Mutations in a minibinder designed against Nakamurella ribonuclease HI

The surface that the binder covers on Nakamurella ribonuclease HI consists mainly of an exposed beta strand, the loop that follows it and a neighboring helical patch. The binder is a 92-residue protein whose first strand pairs with that target strand.

Target sequence: MIHPAGCGNLVGMEHGLTLTFGTDGSCLRNPDGPTGWAYICDNGNYAYGGRASGTNQIGELMAILTVLRDHPHQPLEIQSDSAYAIGCSSTWKPGWQRAGYVRKTGPIANLDIIREIHQLLDGRGAPVRFVKVKAHLRDESVHPLNVRADELAGRGARGAQAARGDVLEAGHWPLAGSPTAHPPTPTTVLRPPVEPGPPSRAVLRPGAEPARPEAQFLF

Starting binder sequence: MEVVFEDAKLVRDEDGDLWLVVRDEDDEEPPPYNLSKMPALVQDGNTARAVGFDEDSGVLLYIRLKKEGDDLTAIVNEIDKEEYEELLEELS

The two are predicted to dock like this:
């Protein structure tokens, strides 16, 4: 069991502060090569694992799963650069559950991991927020947790390669001593900034500006 | 549940429908959201809000957008019927 004792502060707290996690996966040869996954919390606690054979998708899903397994009670923010893994954990969940995990185009890949993620999400009392961060971002000043999770996932994959088998590690990697403030992802940016007055809205219907609102975004 | 996409895109299809695309370039999933099918879409400066039923997921969604330079952020919330009715009234 790799439970960083400091992650989550106190076991069993129902209304603790939100824990923020960077997550990432690594696959040294996709598909069927050594595969790693990792999370790191903004308090510096981390875990990573690896296995001798897997895929990029397995790594990304396992990182999210491991956060959920290790932190069943705390409010969470889970950052990932994989729209696939976030989609599996969120967007597709209600439809897949309603359809009994049956798909016309063939079996759902990685279904065992996905079902466990869904079961853990359904069993929680505390909320989870997913954040899709930009892929391939090398600027640590923007998403330092995901940059560090990438390094840790690589350790998992290389460790599994060297061991020719499963590896599992937990530890502490402080971010400049204290949990580093990381921007909450832009949920904070969608307040209409404009009024003291009534919200504008006639614009919202086709007669007003069906082609304009999106064009203003894209100037 | 709340999902934030820091690298979303807006795309218009051949029929003029406006889509919010959140998937990575090489992936087919997750599917995009059809904003033109939502009963409300409000823009205010560099922000927008939409509320509606998403046929692909089968749930009611509240979607907030913010444009900052070349970056588009989308915040997608699954909401219940009571929240939907309140937001639809507010945005209508």
């Amino acid at each position: 069991m790799i439970h960083p004792a400091g992650c989550g502060n106190l076991v069993g707290m129902e209304h603790g502060l939100t824990l923020t996690f960077g997550t990432d996966g690594s696959c040294l040869r996709n598909p069927d090569g050594p595969t790693g996954w990792a999370y790191i919390c903004d308090n510096g606690n981390y875990a990573y694992g690896g296995r001798a054979s897997g895929t990029n998708q397995i790594g990304e899903l396992m990182a999210i799963l491991t956060v959920l397994r290790d932190h069943p009670h705390q409010p969470l923010e889970i950052q990932s650069d994989s729209a696939y893994a976030i989609g599996c954990s969120s967007t597709w969940k209600p439809g897949w559950q309603r359809a009994g995990y049956v798909r016309k185009t063939g079996p759902i890949a990685n279904l065992d991991i996905i079902r466990e993620i869904h079961q853990l999400l359904d069993g929680r009392g505390a909320p989870v927020r997913f954040v899709k961060v930009k892929a391939h971002l090398r600027d640590e000043s923007v998403h330092p947790l995901n940059v560090r999770a990438d390094e840790l996932a690589g350790r998992g994959a290389r460790g599994a390669q060297a061991a020719r088998g499963d590896v599992l590690e937990a530890g502490h990697w402080p971010l400049a001593g204290s949990p580093t403030a990381h921007p909450p992802t832009p949920t904070t940016v969608l307040r209409p900034p404009v009024e003291p007055g009534p919200p504008s809205r006639a614009v919202l219907r086709p007669g007003a500006e069906p082609a304009r609102p999106e064009a203003q975004f894209l100037f | 549940m709340e999902v934030v996409f820091e690298d979303a895109k807006l795309v218009r299809d051949e029929d003029g429908d406006l889509w919010l695309v959140v998937r990575d370039e090489d992936d087919e999933e997750p599917p995009p959201y059809n904003l033109s099918k939502m009963p409300a879409l409000v823009q205010d400066g560099n922000t927008a809000r939409a509320v509606g039923f998403d046929e692909d997921s089968g749930v009611l969604l509240y979607i907030r957008l913010k444009k900052e330079g070349d970056d588009l952020t989308a915040i997608v919330n699954e909401i219940d019927k009571e929240e939907y009715e309140e937001l639809l009234e507010e945005l209508s």

In the starting complex, binder residues Glu2, Val4 and Glu6 form backbone hydrogen bonds with target Phe130 and Lys132. Binder Glu29, Pro30 and Pro31 gather around target Trp92 on the helical patch, and binder Val59 rests against target Pro94. All structures and effects on binding described here are computational predictions, with no experimental measurement behind them. Each candidate carries one or more binder mutations and is compared with the baseline, the best design up to that point.

The first candidate combines Leu10Asp, Gly45Ile and Thr47Val. Binder Leu10, in the second strand, grazes target Leu218, while Gly45 in a loop and Thr47 in the sixth strand have no lasting contact with the target. The candidate ranks level with the baseline, and the starting design is retained. None of the new side chains engages the target, although the binder settles in a somewhat different position. These residues appear to contribute little at this stage, unless their effects cancel.

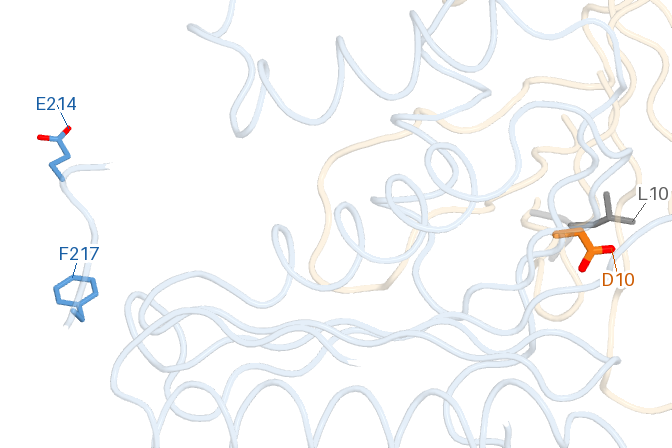
Leu10Asp near target Glu214 and Phe217, with the old side chain in gray, the new one in orange and target residues in blue. Throughout, dashed lines are the polar contacts of just the one model drawn; the text goes by what most predictions agree on, which may be fewer bonds.

Val3Leu lengthens a side chain in the binder's first strand that lies against target Phe130. Predicted affinity falls sharply, and the model no longer places the binder reliably. Leucine is as hydrophobic as valine, so shape is the likely cause. Valine branches close to the backbone and suits a beta strand, whereas leucine reaches farther and may crowd the space beside Phe130.

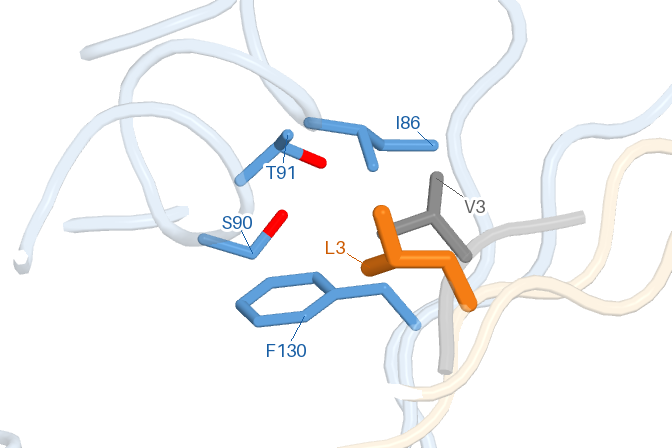
Val3Leu with target Ile86, Ser90, Thr91 and Phe130.

Ile75Val removes a methyl group from a residue in the binder's eighth strand that makes no steady contact with the target. This candidate ranks better and becomes the baseline. Val75 does not engage the target either, so the contacts offer no explanation. A small adjustment in the binder's own packing is one possibility.

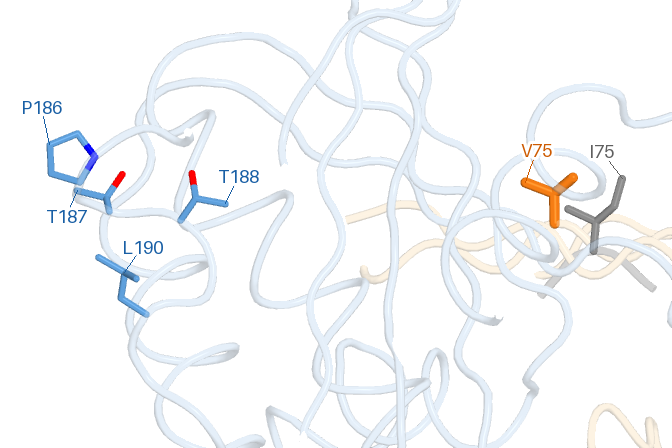
Ile75Val with target Pro186, Thr187, Thr188 and Leu190.

The next candidate joins Val3Leu with Glu6Ala and Leu41Phe. Binder Val3 touches target Phe130. Glu6, just past the first strand, lies along target Val131, Lys132 and Val133, with hydrogen bonds to the Lys132 backbone and to His143. Leu41, in the fifth strand, meets target Leu218 and Phe219. The calculation strongly disfavors the combination and finds no dependable binding arrangement. Val3Leu had the same effect alone and may be sufficient here. Alanine also cannot supply the side-chain bond to His143, but neither its cost nor that of Phe41 can be separated out.

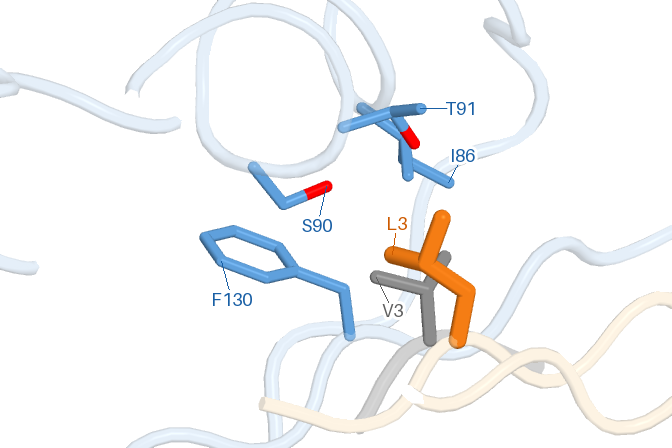
Val3Leu, one of this candidate's mutations, with target Ile86, Ser90, Thr91 and Phe130.

Glu14Phe puts an aromatic ring at a binder loop position that has no persistent target contact. By the model, the resulting design is less likely to bind. Phe14 finds no partner on the target, and the contacts do not account for the decline. Trading a well-solvated charge for an exposed hydrophobic group may simply suit the loop poorly.

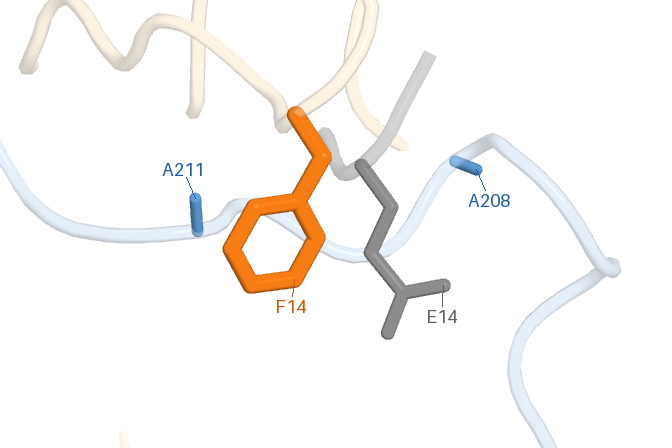
Glu14Phe with target Ala208 and Ala211.

Glu2Tyr alters the binder's first strand, where the glutamate lies against target Arg129, forms a salt bridge with it and shares a backbone hydrogen bond with target Phe130. The mutation is predicted to impair binding severely, leaving the binder's position uncertain. Tyrosine can stack against arginine but cannot replace the negative charge. The salt bridge probably helps secure this end of the paired strands.

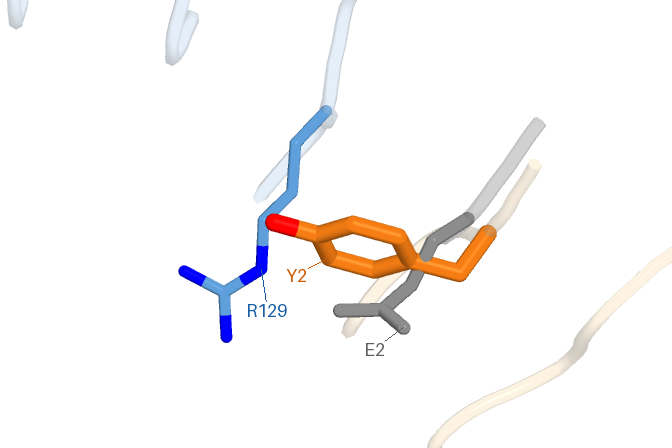
Glu2Tyr beside target Arg129, with the variant overlaid on the baseline pose.

Leu10Trp, Gln43Phe and Ala48Tyr together introduce large aromatic residues into the binder's second, fifth and sixth strands. All the original residues touch target Leu218, and Gln43 also hydrogen-bonds to its backbone and contacts target Phe217 and Phe219. The candidate ranks worse. The binder moves, and none of the new rings holds a contact with the target. The added bulk may leave too little room for the target's C-terminal tail, and phenylalanine cannot make the glutamine's hydrogen bond, though no single mutation can be held responsible.

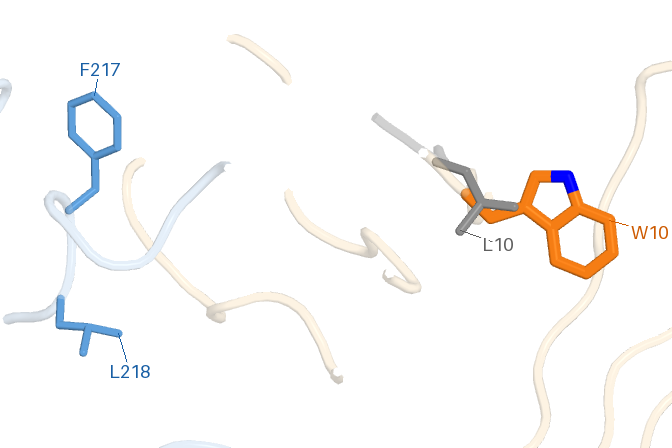
Leu10Trp with target Phe217 and Leu218.

Val59Glu places a charge in the binder's seventh strand, where valine sits against target Pro94. Predicted affinity drops steeply, and no well-defined complex emerges. The proline ring offers a nonpolar surface and no hydrogen-bond donor, so a carboxylate pressed against it would probably lose water without compensation. Target Arg98 is nearby, but its positive charge evidently does not offset the cost.

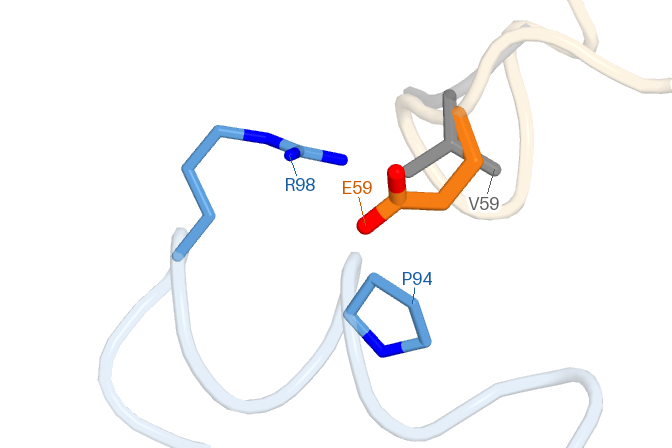
Val59Glu with target Pro94 and Arg98, with the variant overlaid on the baseline pose.

Another candidate carries Val4Arg, Asn46His and Leu65Ile. Binder Val4 lies in the middle of the strand pairing, bonded through its backbone to target Phe130 and Lys132, with its side chain against target Val131. Asn46 in a loop and Leu65 in the seventh strand only brush target Phe217 and Leu218, respectively. The design ranks far worse, and the model cannot settle on a placement for it. Val4Arg is the most plausible cause, since it replaces a compact nonpolar contact with a long positive side chain close to target Arg129. The other mutations may also contribute.

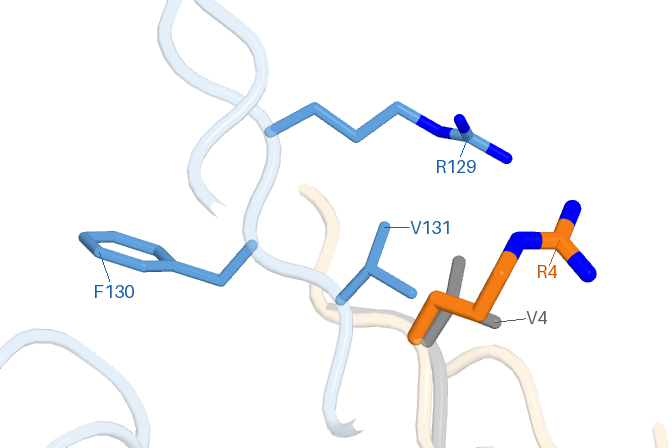
Val4Arg with target Arg129, Phe130 and Val131, with the variant overlaid on the baseline pose.

Glu6Ser shortens the binder side chain that runs along target Val131, Lys132 and Val133 and reaches target His143. The calculation disfavors it by a wide margin. Ser6 keeps the backbone hydrogen bond with Lys132 and adds a side-chain bond to the same residue's backbone, but the packing and the His143 bond disappear. Binder Phe5 also loses target Ile86, and binder Pro30 loses target Thr91. Backbone pairing alone thus seems insufficient, and the glutamate's reach appears to matter, which is consistent with the earlier candidate containing Glu6Ala.

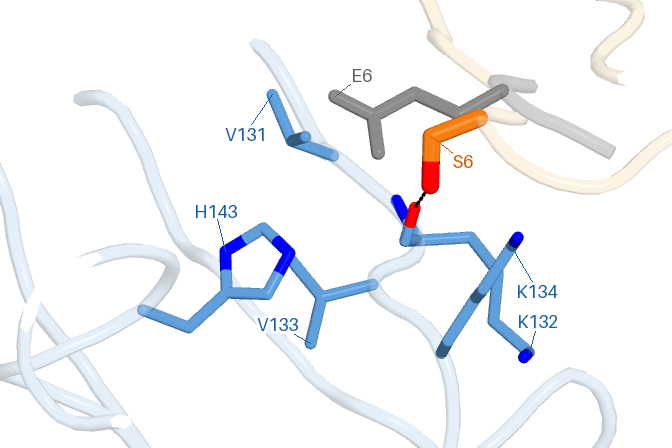
Glu6Ser with target Val131, Lys132, Val133, Lys134 and His143.

Glu78Arg reverses a charge in the binder's eighth strand, at a residue in marginal contact with target Pro94. Predicted affinity falls. Arg78 does lie more fully against Pro94, but elsewhere binder Met1, Phe5 and Pro30 lose their contacts with target Leu121, Ile86 and Gly87, respectively. The longer side chain may tilt the binder away from the helical patch, at a cost greater than the local gain.

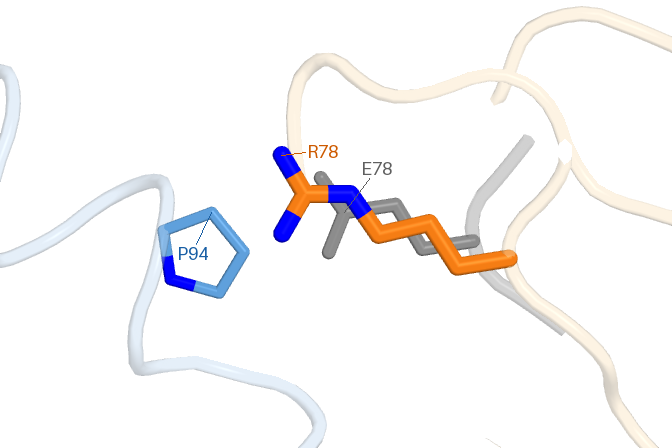
Glu78Arg beside target Pro94.

Glu28Tyr changes a binder loop residue that lightly touches target Arg201, Ala202 and Val203. By the model, this candidate is much less likely to bind. The tyrosine forms no stable contact with the target. The effect is larger than such light contacts would suggest, and may reflect the loss of a negative charge near Arg201 or a change in the loop's shape.

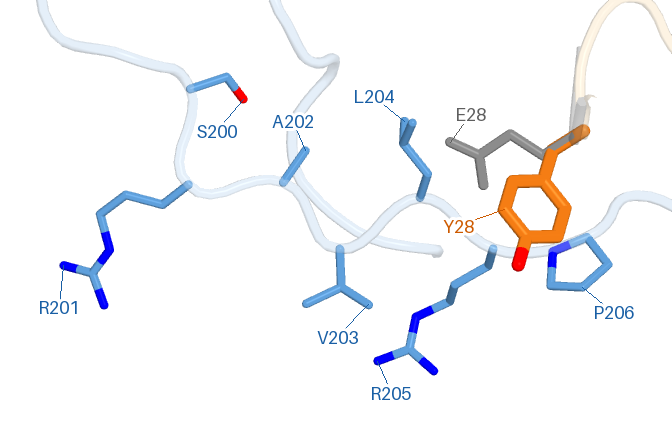
Glu28Tyr with the target segment from Ser200 to Pro206.

Glu28Lys puts a positive charge at the same binder position, again replacing the glutamate that skims target Arg201 through Val203. It ranks worse than the baseline, though by less than the tyrosine variant. Lys28 has no lasting target contact, and binder Phe5 and Pro30 separate from target Ile86 and Gly87. Both substitutions fit a preference for an acidic residue here, but charge alone does not explain why tyrosine costs more than lysine.

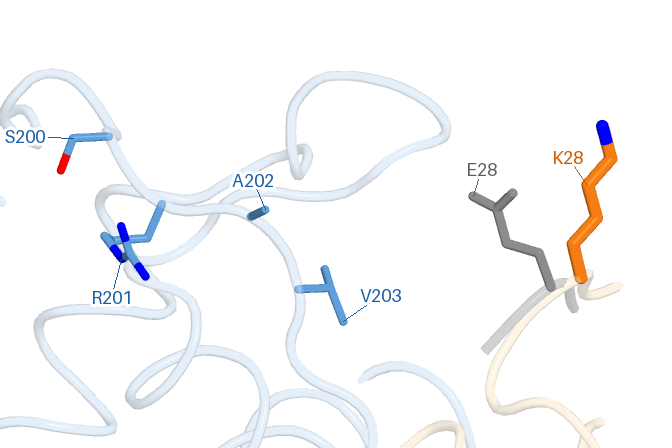
Glu28Lys with target Ser200, Arg201, Ala202 and Val203.

Pro31Ile replaces a proline in the binder's fourth strand that rests on target Trp92. The mutation is predicted to improve binding greatly, and this design becomes the baseline. Ile31 keeps the Trp92 contact and extends to target Ala83, Gly87 and Thr91. Binder Val22 now meets target Lys132, Asp24 packs against target Ala83, and Tyr33 hydrogen-bonds to target Thr91. In exchange, binder Met1 loses target Leu121, and Pro30 loses Ala83 and Gly87. The small alanine and glycine probably leave a shallow hollow beside the tryptophan, which a branched hydrophobic side chain fills better than a proline ring.

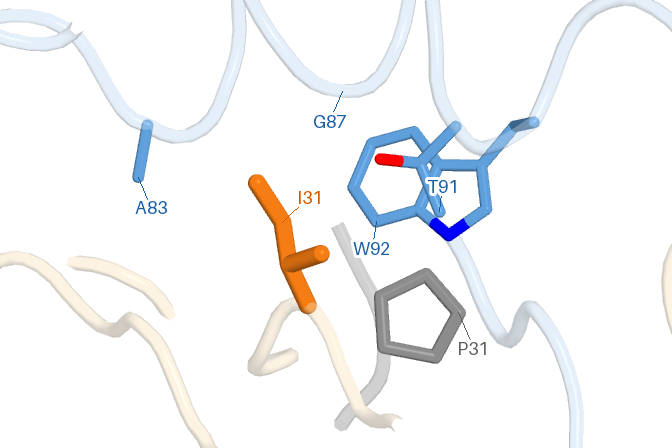
Pro31Ile with target Ala83, Gly87, Thr91 and Trp92.

Asp71Gly removes a side chain in the binder's eighth strand that forms a salt bridge with target Lys134. Predicted affinity is essentially unchanged, and the baseline stands. Gly71 makes no replacement contact, so the bridge appears dispensable. Ion pairs exposed to water often contribute little, because both partners are also well solvated when apart.

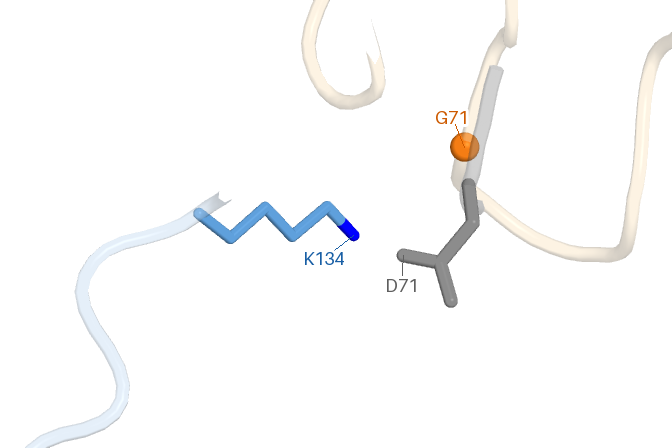
Asp71Gly beside target Lys134.

Arg23Lys, Glu29Phe and Pro32Ser arrive together. In the current baseline, binder loop residue Arg23 grazes target Ala83, and Glu29, also in a loop, now lies against target Leu204 and Arg205. Pro32, in the fourth strand, has slight contact with target Trp92 and Ala208. The calculation favors this candidate, which becomes the baseline. Phe29 sits against target Trp92 and Arg201, Lys23 keeps the light contact with Ala83, and Ser32 has no steady partner. Binder Leu10 and Leu65 gain contact with target Phe219, and binder Asp27 hydrogen-bonds to the backbone of target Tyr84. An aromatic ring suits both tryptophan and arginine neighbors, making Phe29 a plausible contributor, but its effect is not isolated.

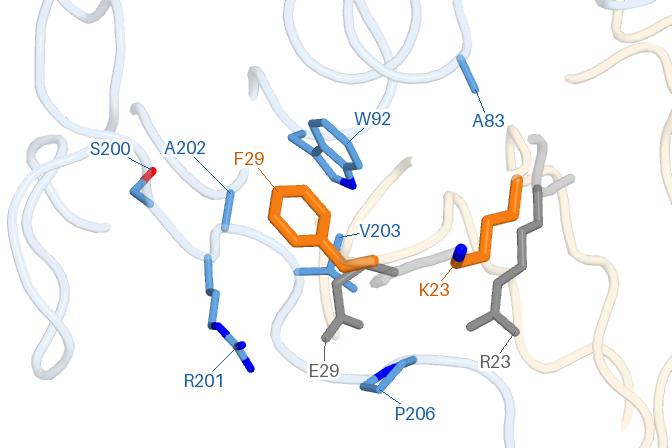
Glu29Phe and Arg23Lys with target Ala83, Trp92, Ser200 to Val203 and Pro206.

Arg12Glu reverses a charge in the binder's second strand, where the arginine brushes target Ala208 through Ala211. The candidate ranks neither better nor worse to any clear degree and is not carried forward. Glu12 lightly touches target Arg212 and Glu214 instead, and the bond between binder Asp27 and target Tyr84 is lost. This peripheral position seems to tolerate either charge.

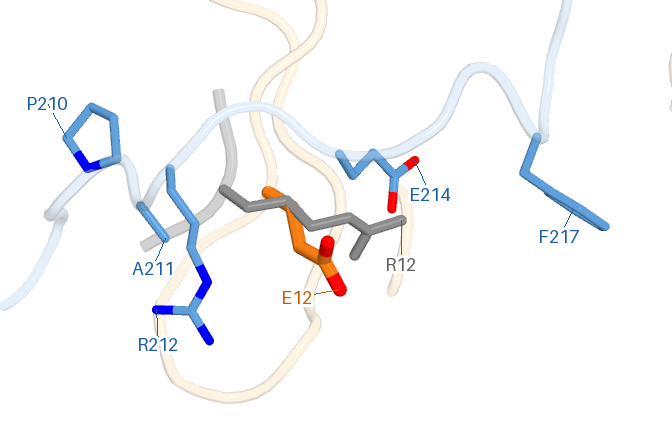
Arg12Glu with target Pro210, Ala211, Arg212, Glu214 and Phe217.

The best design overall carries Arg23Lys, Glu29Phe, Pro31Ile, Pro32Ser and Ile75Val. It ranks far better than the starting binder, and its interface is predicted with confidence.

Final binder sequence: MEVVFEDAKLVRDEDGDLWLVVKDEDDEFPISYNLSKMPALVQDGNTARAVGFDEDSGVLLYIRLKKEGDDLTAVVNEIDKEEYEELLEELS

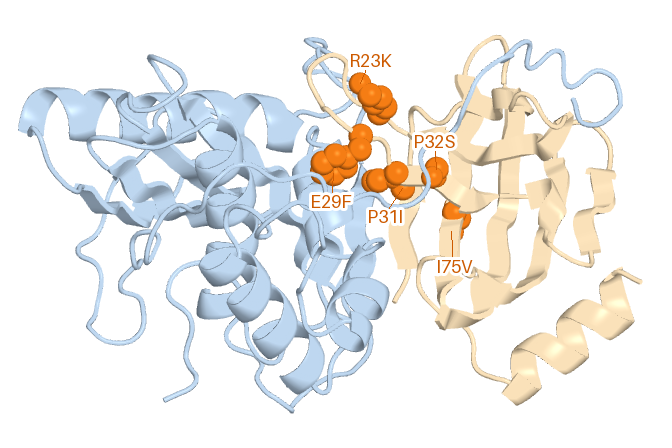
The final complex, with the target in pale blue, the binder in pale orange and side chains that differ from the start as orange spheres.

The predictions favor a binder that preserves the strand pairing with target Phe130 through Lys132, together with the side chains that support it. These are an acidic residue at binder position 2 for target Arg129, a compact valine at position 3 against Phe130, and a glutamate at position 6 long enough to reach His143. Valine at position 4, against target Val131, probably belongs with them. On the helical patch, the model favors a branched hydrophobic residue at position 31 beside target Trp92 and a small nonpolar one at position 59 against Pro94. Phenylalanine at position 29 is part of a favored combination, and valine at position 75 is preferred for reasons the contacts do not reveal.

The calculation disfavors replacing Glu28 with tyrosine or lysine, placing glutamate at position 59 or arginine at position 78 near target Pro94, and adding aromatic bulk at position 14 or collectively around target Leu218. The charge at position 12 and the salt bridge from position 71 appear to matter little. The clearest predicted gain comes from filling the nonpolar surface beside target Trp92 while leaving the paired strand intact.